# Shaping a nanobody against an Enterococcus killer protein

We start with a 126-residue nanobody that lays its long CDR3 loop across a mostly helical surface, with CDR2 alongside. Its target is the prophage maintenance system killer protein from Enterococcus. Every structure and every change in binding here comes from a computer model judging predicted interfaces, and none is measured.

Target sequence: MTIYLTAKDIIRTNAKVISRFSEGETIGVKEAHSLDMTIKQPSQAVFEKELYPTIYDKASILVINLVTKRPFHNGNKRTAFVAKITFLELNGYTTSFSQQEAIHFILDITVIDTPTT

Starting nanobody: QVQLQESGGGLVAAGGSLRLSCAASGNTSSINGMGWYRQAPGKERELVASISIVGRTYYADSVKGRFTISRDNAKNTVYLAMASLKPEDTAVYYCAADEAPLSVVILAVLDVWDYWGQGTQVTVSS

The predicted pose of the binder on its target:
């Protein structure tokens, strides 16, 4: 049985990401309908067949929606990365990267997200 | 609110063993991840080990193979079994707990845990 992240889980994730890497930026949901759709899509089925049948497929659509629909004011890409890793581990998949590798990846996402003046 | 209380610290000879305990009280049903940090004099606080609500564990390289983290969810208690202790393991050990269902590696990276204990001293004599 798949363990899904709730809206509360992802909202709390966004707050922690901002607190650690983007202190001072606005925390919170910008588009409530986008967040609701983002949370529900991994479990969607059409004609009683799941649209995203594997754990990897589910993780991928969750990340894609967080990145493209941007339901939060800030930190959407970083929240997507953290949510992906968390979802995978809750559902029995282990990541092999170290603490330092995770830090480097999250910092690189910030460079990509931050517009240059 | 959650309160964390560490116990089991003390003085031990090099090569010896200790078992730390950290009991959570208060609104403990909200706790997801738990972990142990340590801080030696003049050094930055560092993660020692963490454990998720489903029992996934992460260890710092410096303690891997020597330390074991475990938890008793019914008692809301996390343990750190420390073996083959070295003088460089001397530090104040802190318990931490978090309400977010984050992976154990992500908890270490974010280092923004909701609750912290007061610490317990571990001293390893040569």
């Amino acid at each position: 049985m798949t363990i899904y992240l709730t809206a509360k889980d992802i909202i709390r994730t966004n707050a922690k990401v901002i607190s650690r890497f983007s202190e001072g930026e606005t925390i919170g949901v910008k588009e409530a309908h986008s967040l609701d759709m983002t949370i529900k899509q991994p479990s969607q089925a059409v004609f009683e067949k799941e649209l995203y049948p594997t754990i990897y497929d589910k993780a991928s659509i969750l990340v894609i929606n967080l990145v493209t629909k941007r339901p939060f004011h800030n930190g959407n890409k970083r929240t997507a990365f953290v949510a992906k890793i968390t979802f995978l581990e809750l559902n029995g998949y282990t990541t092999s990267f170290s603490q330092q590798e995770a830090i480097h990846f999250i910092l690189d996402i910030t460079v990509i997200d931050t517009p240059t003046t | 609110q959650v309160q964390l209380q560490e116990s089991g610290g003390g003085l031990v000879a090099a090569g010896g063993s200790l078992r730390l305990s950290c009991a959570a009280s208060g609104n403990t049903s909200s706790i997801n991840g738990m972990g142990w940090y340590r801080q030696a004099p003049g050094k930055e606080r560092e993660l020692v080990a963490s454990i998720s609500i489903v029992g996934r564990t992460y260890y710092a390289d410096s303690v891997k193979g020597r330390f074991t983290i475990s938890r008793d969810n019914a008692k809301n208690t996390v343990y750190l079994a420390m073996a083959s202790l070295k003088p460089e393991d001397t530090a104040v050990y802190y318990c931490a707990a978090d309400e977010a269902p984050l992976s154990v590696v992500i908890l270490a990276v974010l280092d923004v845990w909701d609750y912290w204990g007061q610490g317990t001293q571990v001293t390893v004599s040569s």

Numbering runs sequentially along each chain, without an antibody scheme.

Let's follow CDR3. The binder's D98, E99 and D114 form salt bridges to the target's basic pair, R12 and K16. In mid-loop, the binder's V105 and I106 cover a hydrophobic patch made of target V82, I85 and F97, while the backbone of binder V109 and L110 hydrogen-bonds to target R20. Each round is compared with the best design so far, which we call the parent sequence.

## 1. L102→N and D114→N

We begin with a pair of CDR3 mutations, L102→N and D114→N. The leucine only grazes target T13, K16, V82 and T86, while the aspartate pairs with target R12 and K16.

Predicted binding is weaker, so we keep the parent sequence. The model cannot place this variant reliably, leaving no new contacts to read. Removing a negative charge beside basic residues is a plausible cause, but so is making the leucine polar.

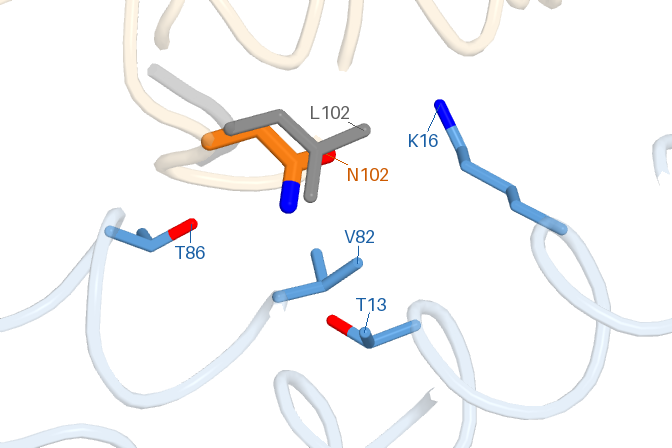
L102→N near target T13, K16, V82 and T86, with the old side chain gray, the new one orange and the target's residues blue. Each close-up shows one of several predicted models, with close polar atoms joined by dashes; the text follows the consensus of the predictions, so the two can differ.

## 2. R56→P

Over in CDR2, R56→P replaces an arginine that hydrogen-bonds to target T94.

The mutation is predicted to be neutral and is not kept. Proline cannot make that bond and rests against target E89 instead, while binder V109 picks up target F21. Either the bond matters little or the new contacts make up for it.

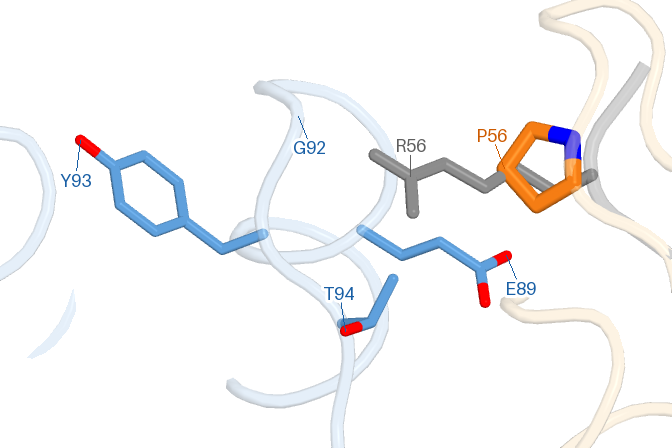
R56→P with target E89, G92, Y93 and T94.

## 3. V109→I

V109→I adds a carbon to a CDR3 side chain that lies against target Q99, A102 and I103.

This variant ranks about level, and the parent sequence stays. Isoleucine keeps the backbone bond to target R20 and now touches target F21, I103 and I106. Binder L102 gains contact with target K16, but binder L110 loses its backbone bond to R20. It looks like an even trade.

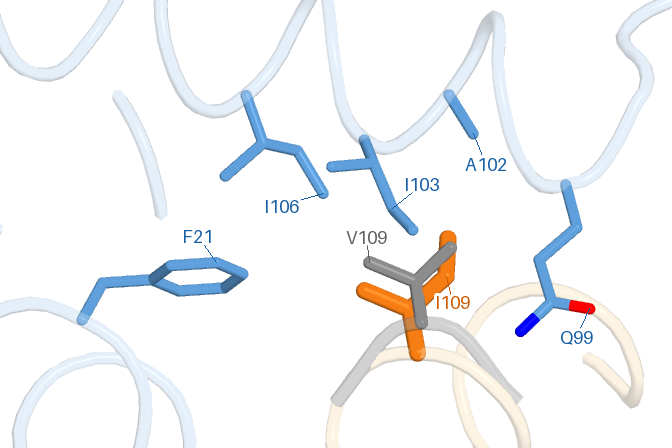
V109→I among target F21, Q99, A102, I103 and I106.

## 4. E99→V and L110→Q

Now take E99→V with L110→Q, both in CDR3. The glutamate forms a salt bridge with target R12, and the leucine leans on target R20 and F21.

The pair is predicted to destabilize the complex and is dropped. No trustworthy binding geometry emerges. The cost could come from the lost charge, from putting a polar amide beside an aromatic ring, or from both.

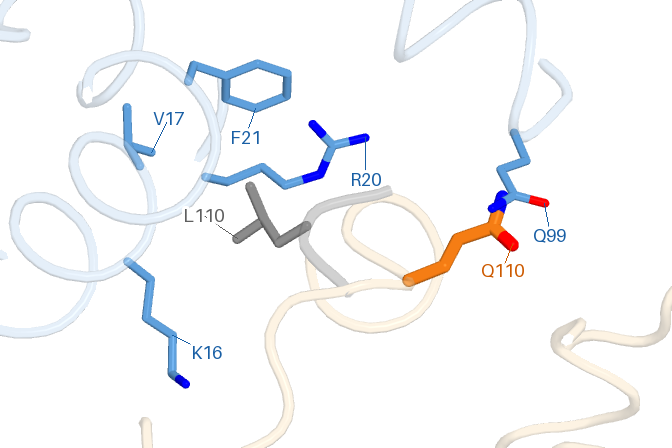
L110→Q, with the variant laid onto the earlier design's pose, beside target K16, V17, R20, F21 and Q99.

## 5. P101→T

P101→T changes a CDR3 proline that sits against target D9.

Predicted binding is stronger, and this becomes the parent sequence. Threonine keeps that contact, adds a hydrogen bond to D9 and reaches target L90. Binder Y58 also settles against target Q99. Threonine probably suits this spot because it is part polar and part greasy, with a hydroxyl for the aspartate and a methyl for the leucine.

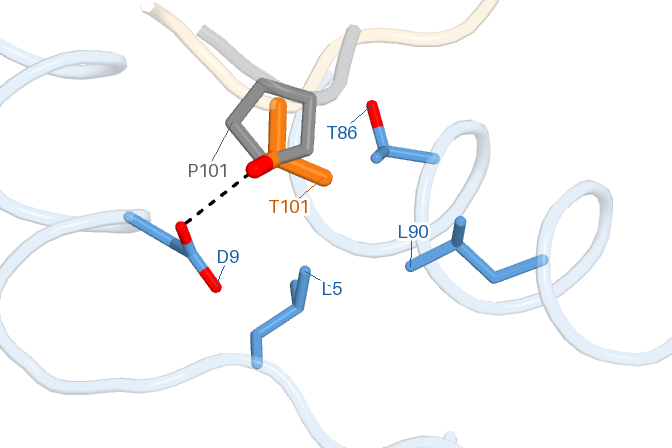
P101→T with target L5, D9, T86 and L90.

## 6. V105→L and I106→M

In the middle of CDR3 we have V105→L and I106→M. The valine touches target F97, and the isoleucine covers target V82 and I85.

Together they are predicted to stabilize the complex greatly, and both go forward. The leucine holds F97 and extends to target Q99, while the methionine adds target F81 to V82 and I85. Binder L102 slips away from target T13. Longer, more flexible hydrophobic side chains seem to fill this patch better, though we cannot divide the credit between them.

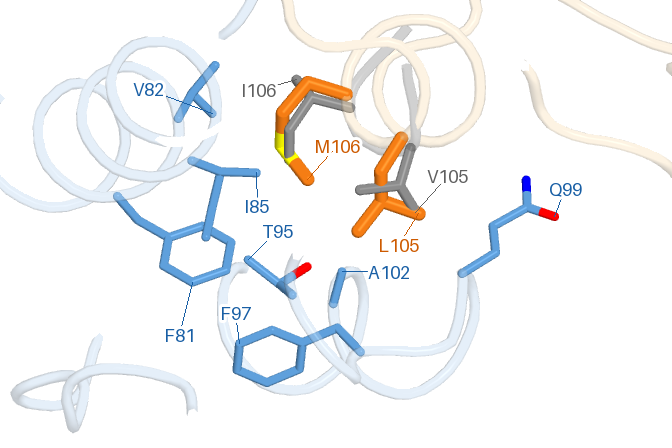
V105→L and I106→M against target F81, V82, I85, T95, F97, Q99 and A102.

## 7. S52→Q

Back in CDR2, S52→Q lengthens a side chain that by now hydrogen-bonds to target E89.

The variant is predicted to bind worse, so serine stays. Glutamine loses the bond and merely brushes target L90, and binder V112 loses its packing against target K16. Both side chains can donate a hydrogen bond, so the likely issue is reach: glutamine may be too long to aim at E89.

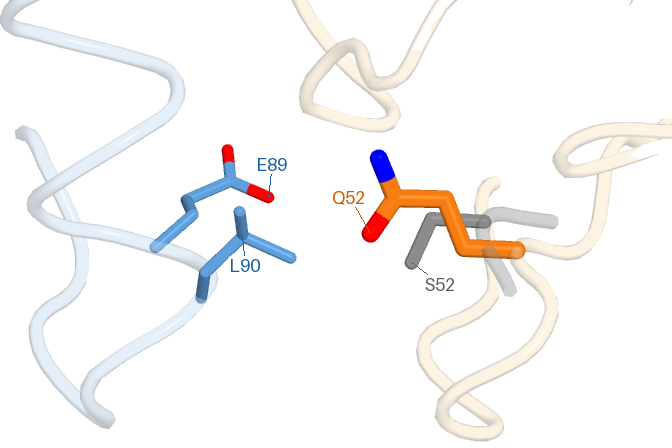
S52→Q beside target E89 and L90.

## 8. V104→A

V104→A trims a CDR3 residue that both rests against target E89 and hydrogen-bonds to it through the backbone.

The mutation is predicted to be beneficial and joins the parent sequence. Alanine gives up the packing but keeps the bond. Now look at CDR2: binder V54 meets target L90, and binder Y58 bonds to the backbone of target Q99. A smaller side chain may let that neighboring loop settle closer.

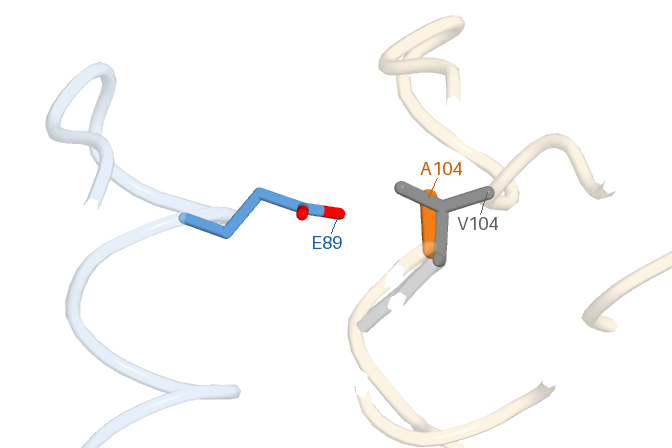
V104→A next to target E89.

## 9. V109→I

We meet V109→I again, on the updated parent sequence. Here the valine touches target Q99 and I103, with its backbone bonded to target R20.

This time it ranks worse, and valine is retained. Isoleucine keeps all those contacts and adds target A102, so the contacts do not explain the result. Notice that a mutation predicted to be neutral in one background can be costly in another.

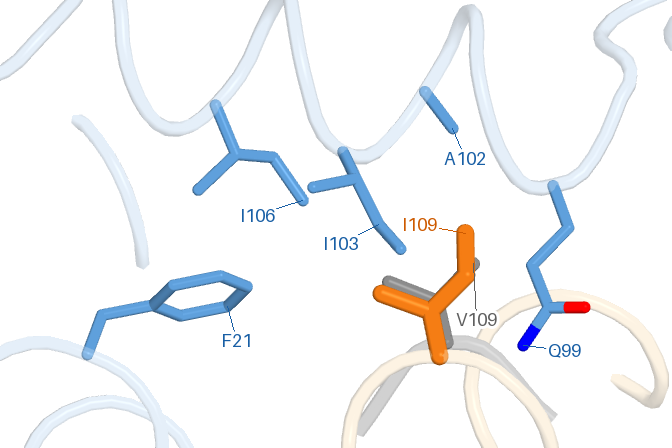
V109→I in the updated binder, with target F21, Q99, A102, I103 and I106.

## 10. R56→S

R56→S shortens the CDR2 arginine, which now lies along target E89 and G92 and bonds to the G92 backbone.

Predicted binding is essentially unchanged, and the parent sequence stands. The new serine touches and hydrogen-bonds to E89 as binder S52 loses its own bond there, and binder V112 gains contact with target R20. With proline also tolerated earlier, position 56 appears permissive.

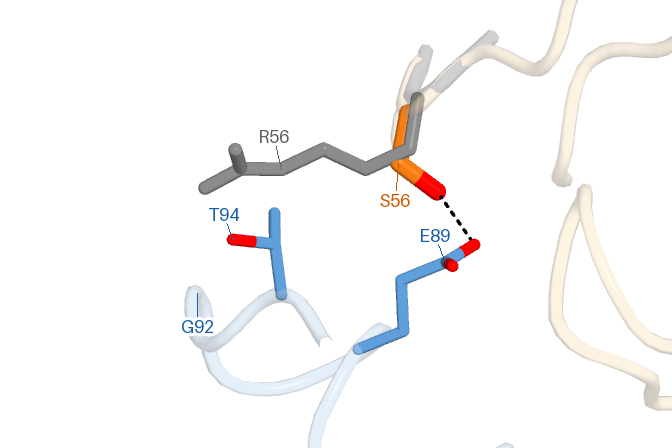
R56→S with target E89, G92 and T94.

## 11. Y58→K

Y58→K swaps out the CDR2 tyrosine that rests on target Q99 and bonds to its backbone.

The variant is predicted to bind about as well, and is not adopted. Lysine makes no lasting contact with the target. The tyrosine's contacts therefore seem to contribute little, however convincing they look.

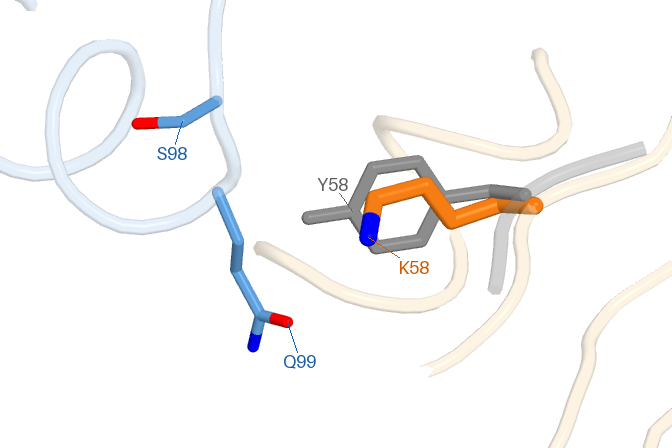
Y58→K near target S98 and Q99.

## 12. A104→P and D111→L

Next come A104→P and D111→L in CDR3. The alanine's backbone bonds to target E89, while the aspartate has no regular partner on the target.

Predicted binding is much weaker, and neither is kept. Proline has no backbone NH to donate and only skims E89. The leucine meets target R20, and binder R56 and S103 form new bonds to E89, but binder S52 loses its bond and V54 leaves target L90. The missing backbone bond is a reasonable suspect, although the leucine may share the blame.

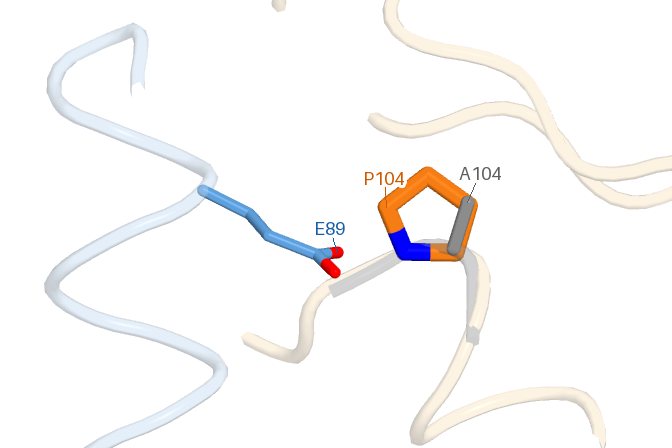
A104→P beside target E89.

## 13. S103→I and A104→R

S103→I and A104→R enlarge adjacent CDR3 residues. The serine nestles against target I85 and E89 with a backbone bond to target T86, and the alanine's backbone bonds to E89.

The pair is predicted to be strongly deleterious, and we leave it behind. You might expect arginine to pair with E89, but the model finds no dependable arrangement. Crowding where the loop hugs the helix is a possible reason.

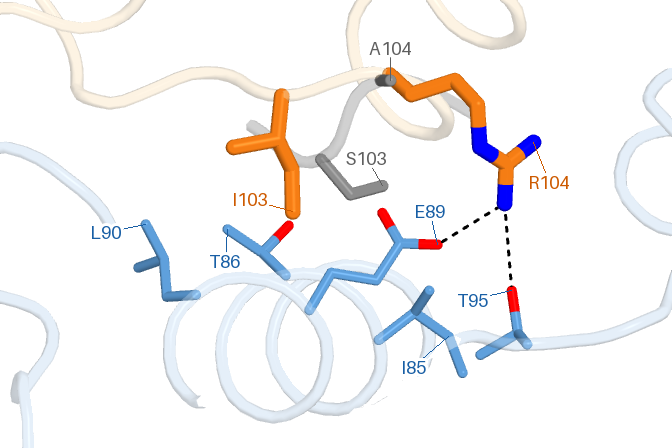
S103→I and A104→R with target I85, T86, E89, L90 and T95.

## 14. Y58→A and A104→Y

Y58→A removes the CDR2 ring that contacts target Q99, and A104→Y puts a ring on the CDR3 residue bonded to target E89.

This variant ranks far worse, so the parent sequence holds. The new alanine makes no stable contact, and the new tyrosine hardly reaches E89. Some contacts form elsewhere, but binder S52, V54 and A100 lose their hold on target E89, L90 and K16, respectively. Since lysine was tolerated at 58, bulk at 104 is the likelier culprit.

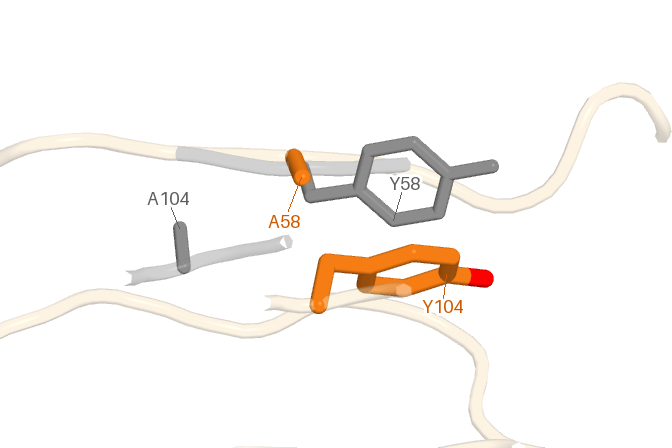
Y58→A and A104→Y, with the old binder laid onto the new pose and no target residue near enough to draw.

## 15. E99→Q and A104→H

Consider E99→Q with A104→H in CDR3. By now the glutamate only glances off target R12, and the alanine still has its backbone bond to target E89.

The combination is predicted to destabilize the complex sharply and is set aside. Yet the glutamine rests on and bonds to R12, and the histidine keeps the backbone bond and adds a side-chain bond to E89. Binder T101 gains target L5, while binder Y58 loses its bond to target Q99. These contacts do not account for so large a drop. Lost charge at 99 or bulk at 104 might.

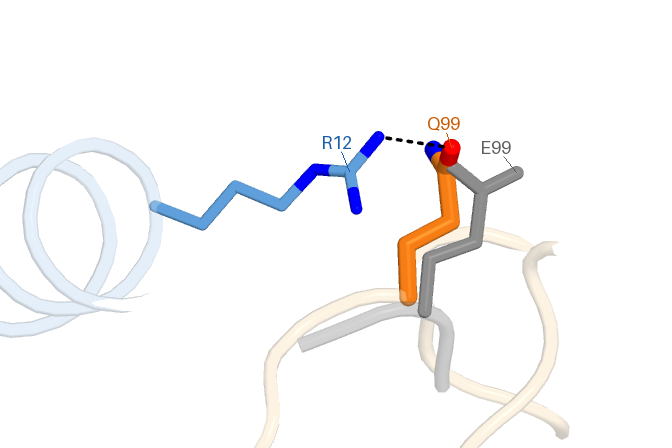
E99→Q beside target R12.

## What this target wants

The best design is the one from round 8, carrying P101→T, V104→A, V105→L and I106→M. It is predicted to bind far better than the start, with a confidently modelled interface.

Final nanobody: QVQLQESGGGLVAAGGSLRLSCAASGNTSSINGMGWYRQAPGKERELVASISIVGRTYYADSVKGRFTISRDNAKNTVYLAMASLKPEDTAVYYCAADEATLSALMLAVLDVWDYWGQGTQVTVSS

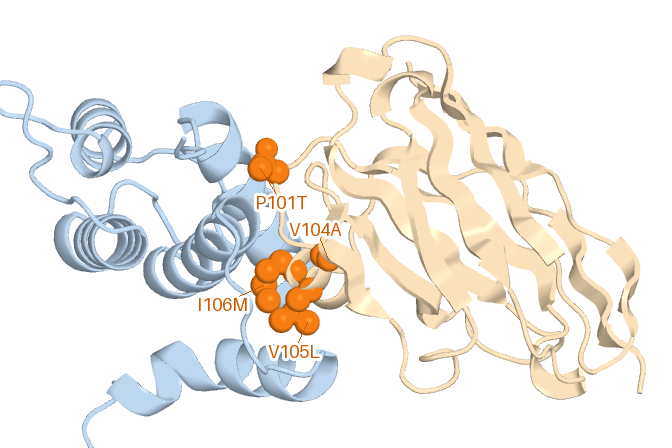
The whole final complex, with the target pale blue, the binder pale orange and the side chains changed from the start as orange spheres.

The predictions favor a binder that works mainly through CDR3. The largest gain comes from leucine at 105 and methionine at 106 together, over target V82, I85 and F97. At binder 101, they favor threonine, which serves both target D9 and L90.

Around target E89, they favor small side chains: serine at binder 52 and alanine at 104, with its backbone free to bond. Serine at 103 may belong in that group too. Every variant with proline or a large residue at 104 ranks far worse, although each carries a second mutation.

Along the target's basic helix, the favored design keeps binder D98 and D114 paired with target K16, and L110 against target V17, R20 and F21. The paired mutations counsel caution about removing the acids at binder 99 and 114 or making L102 and L110 polar. Valine is the safer choice at binder 109, while 56 and 58 appear to leave room for variation.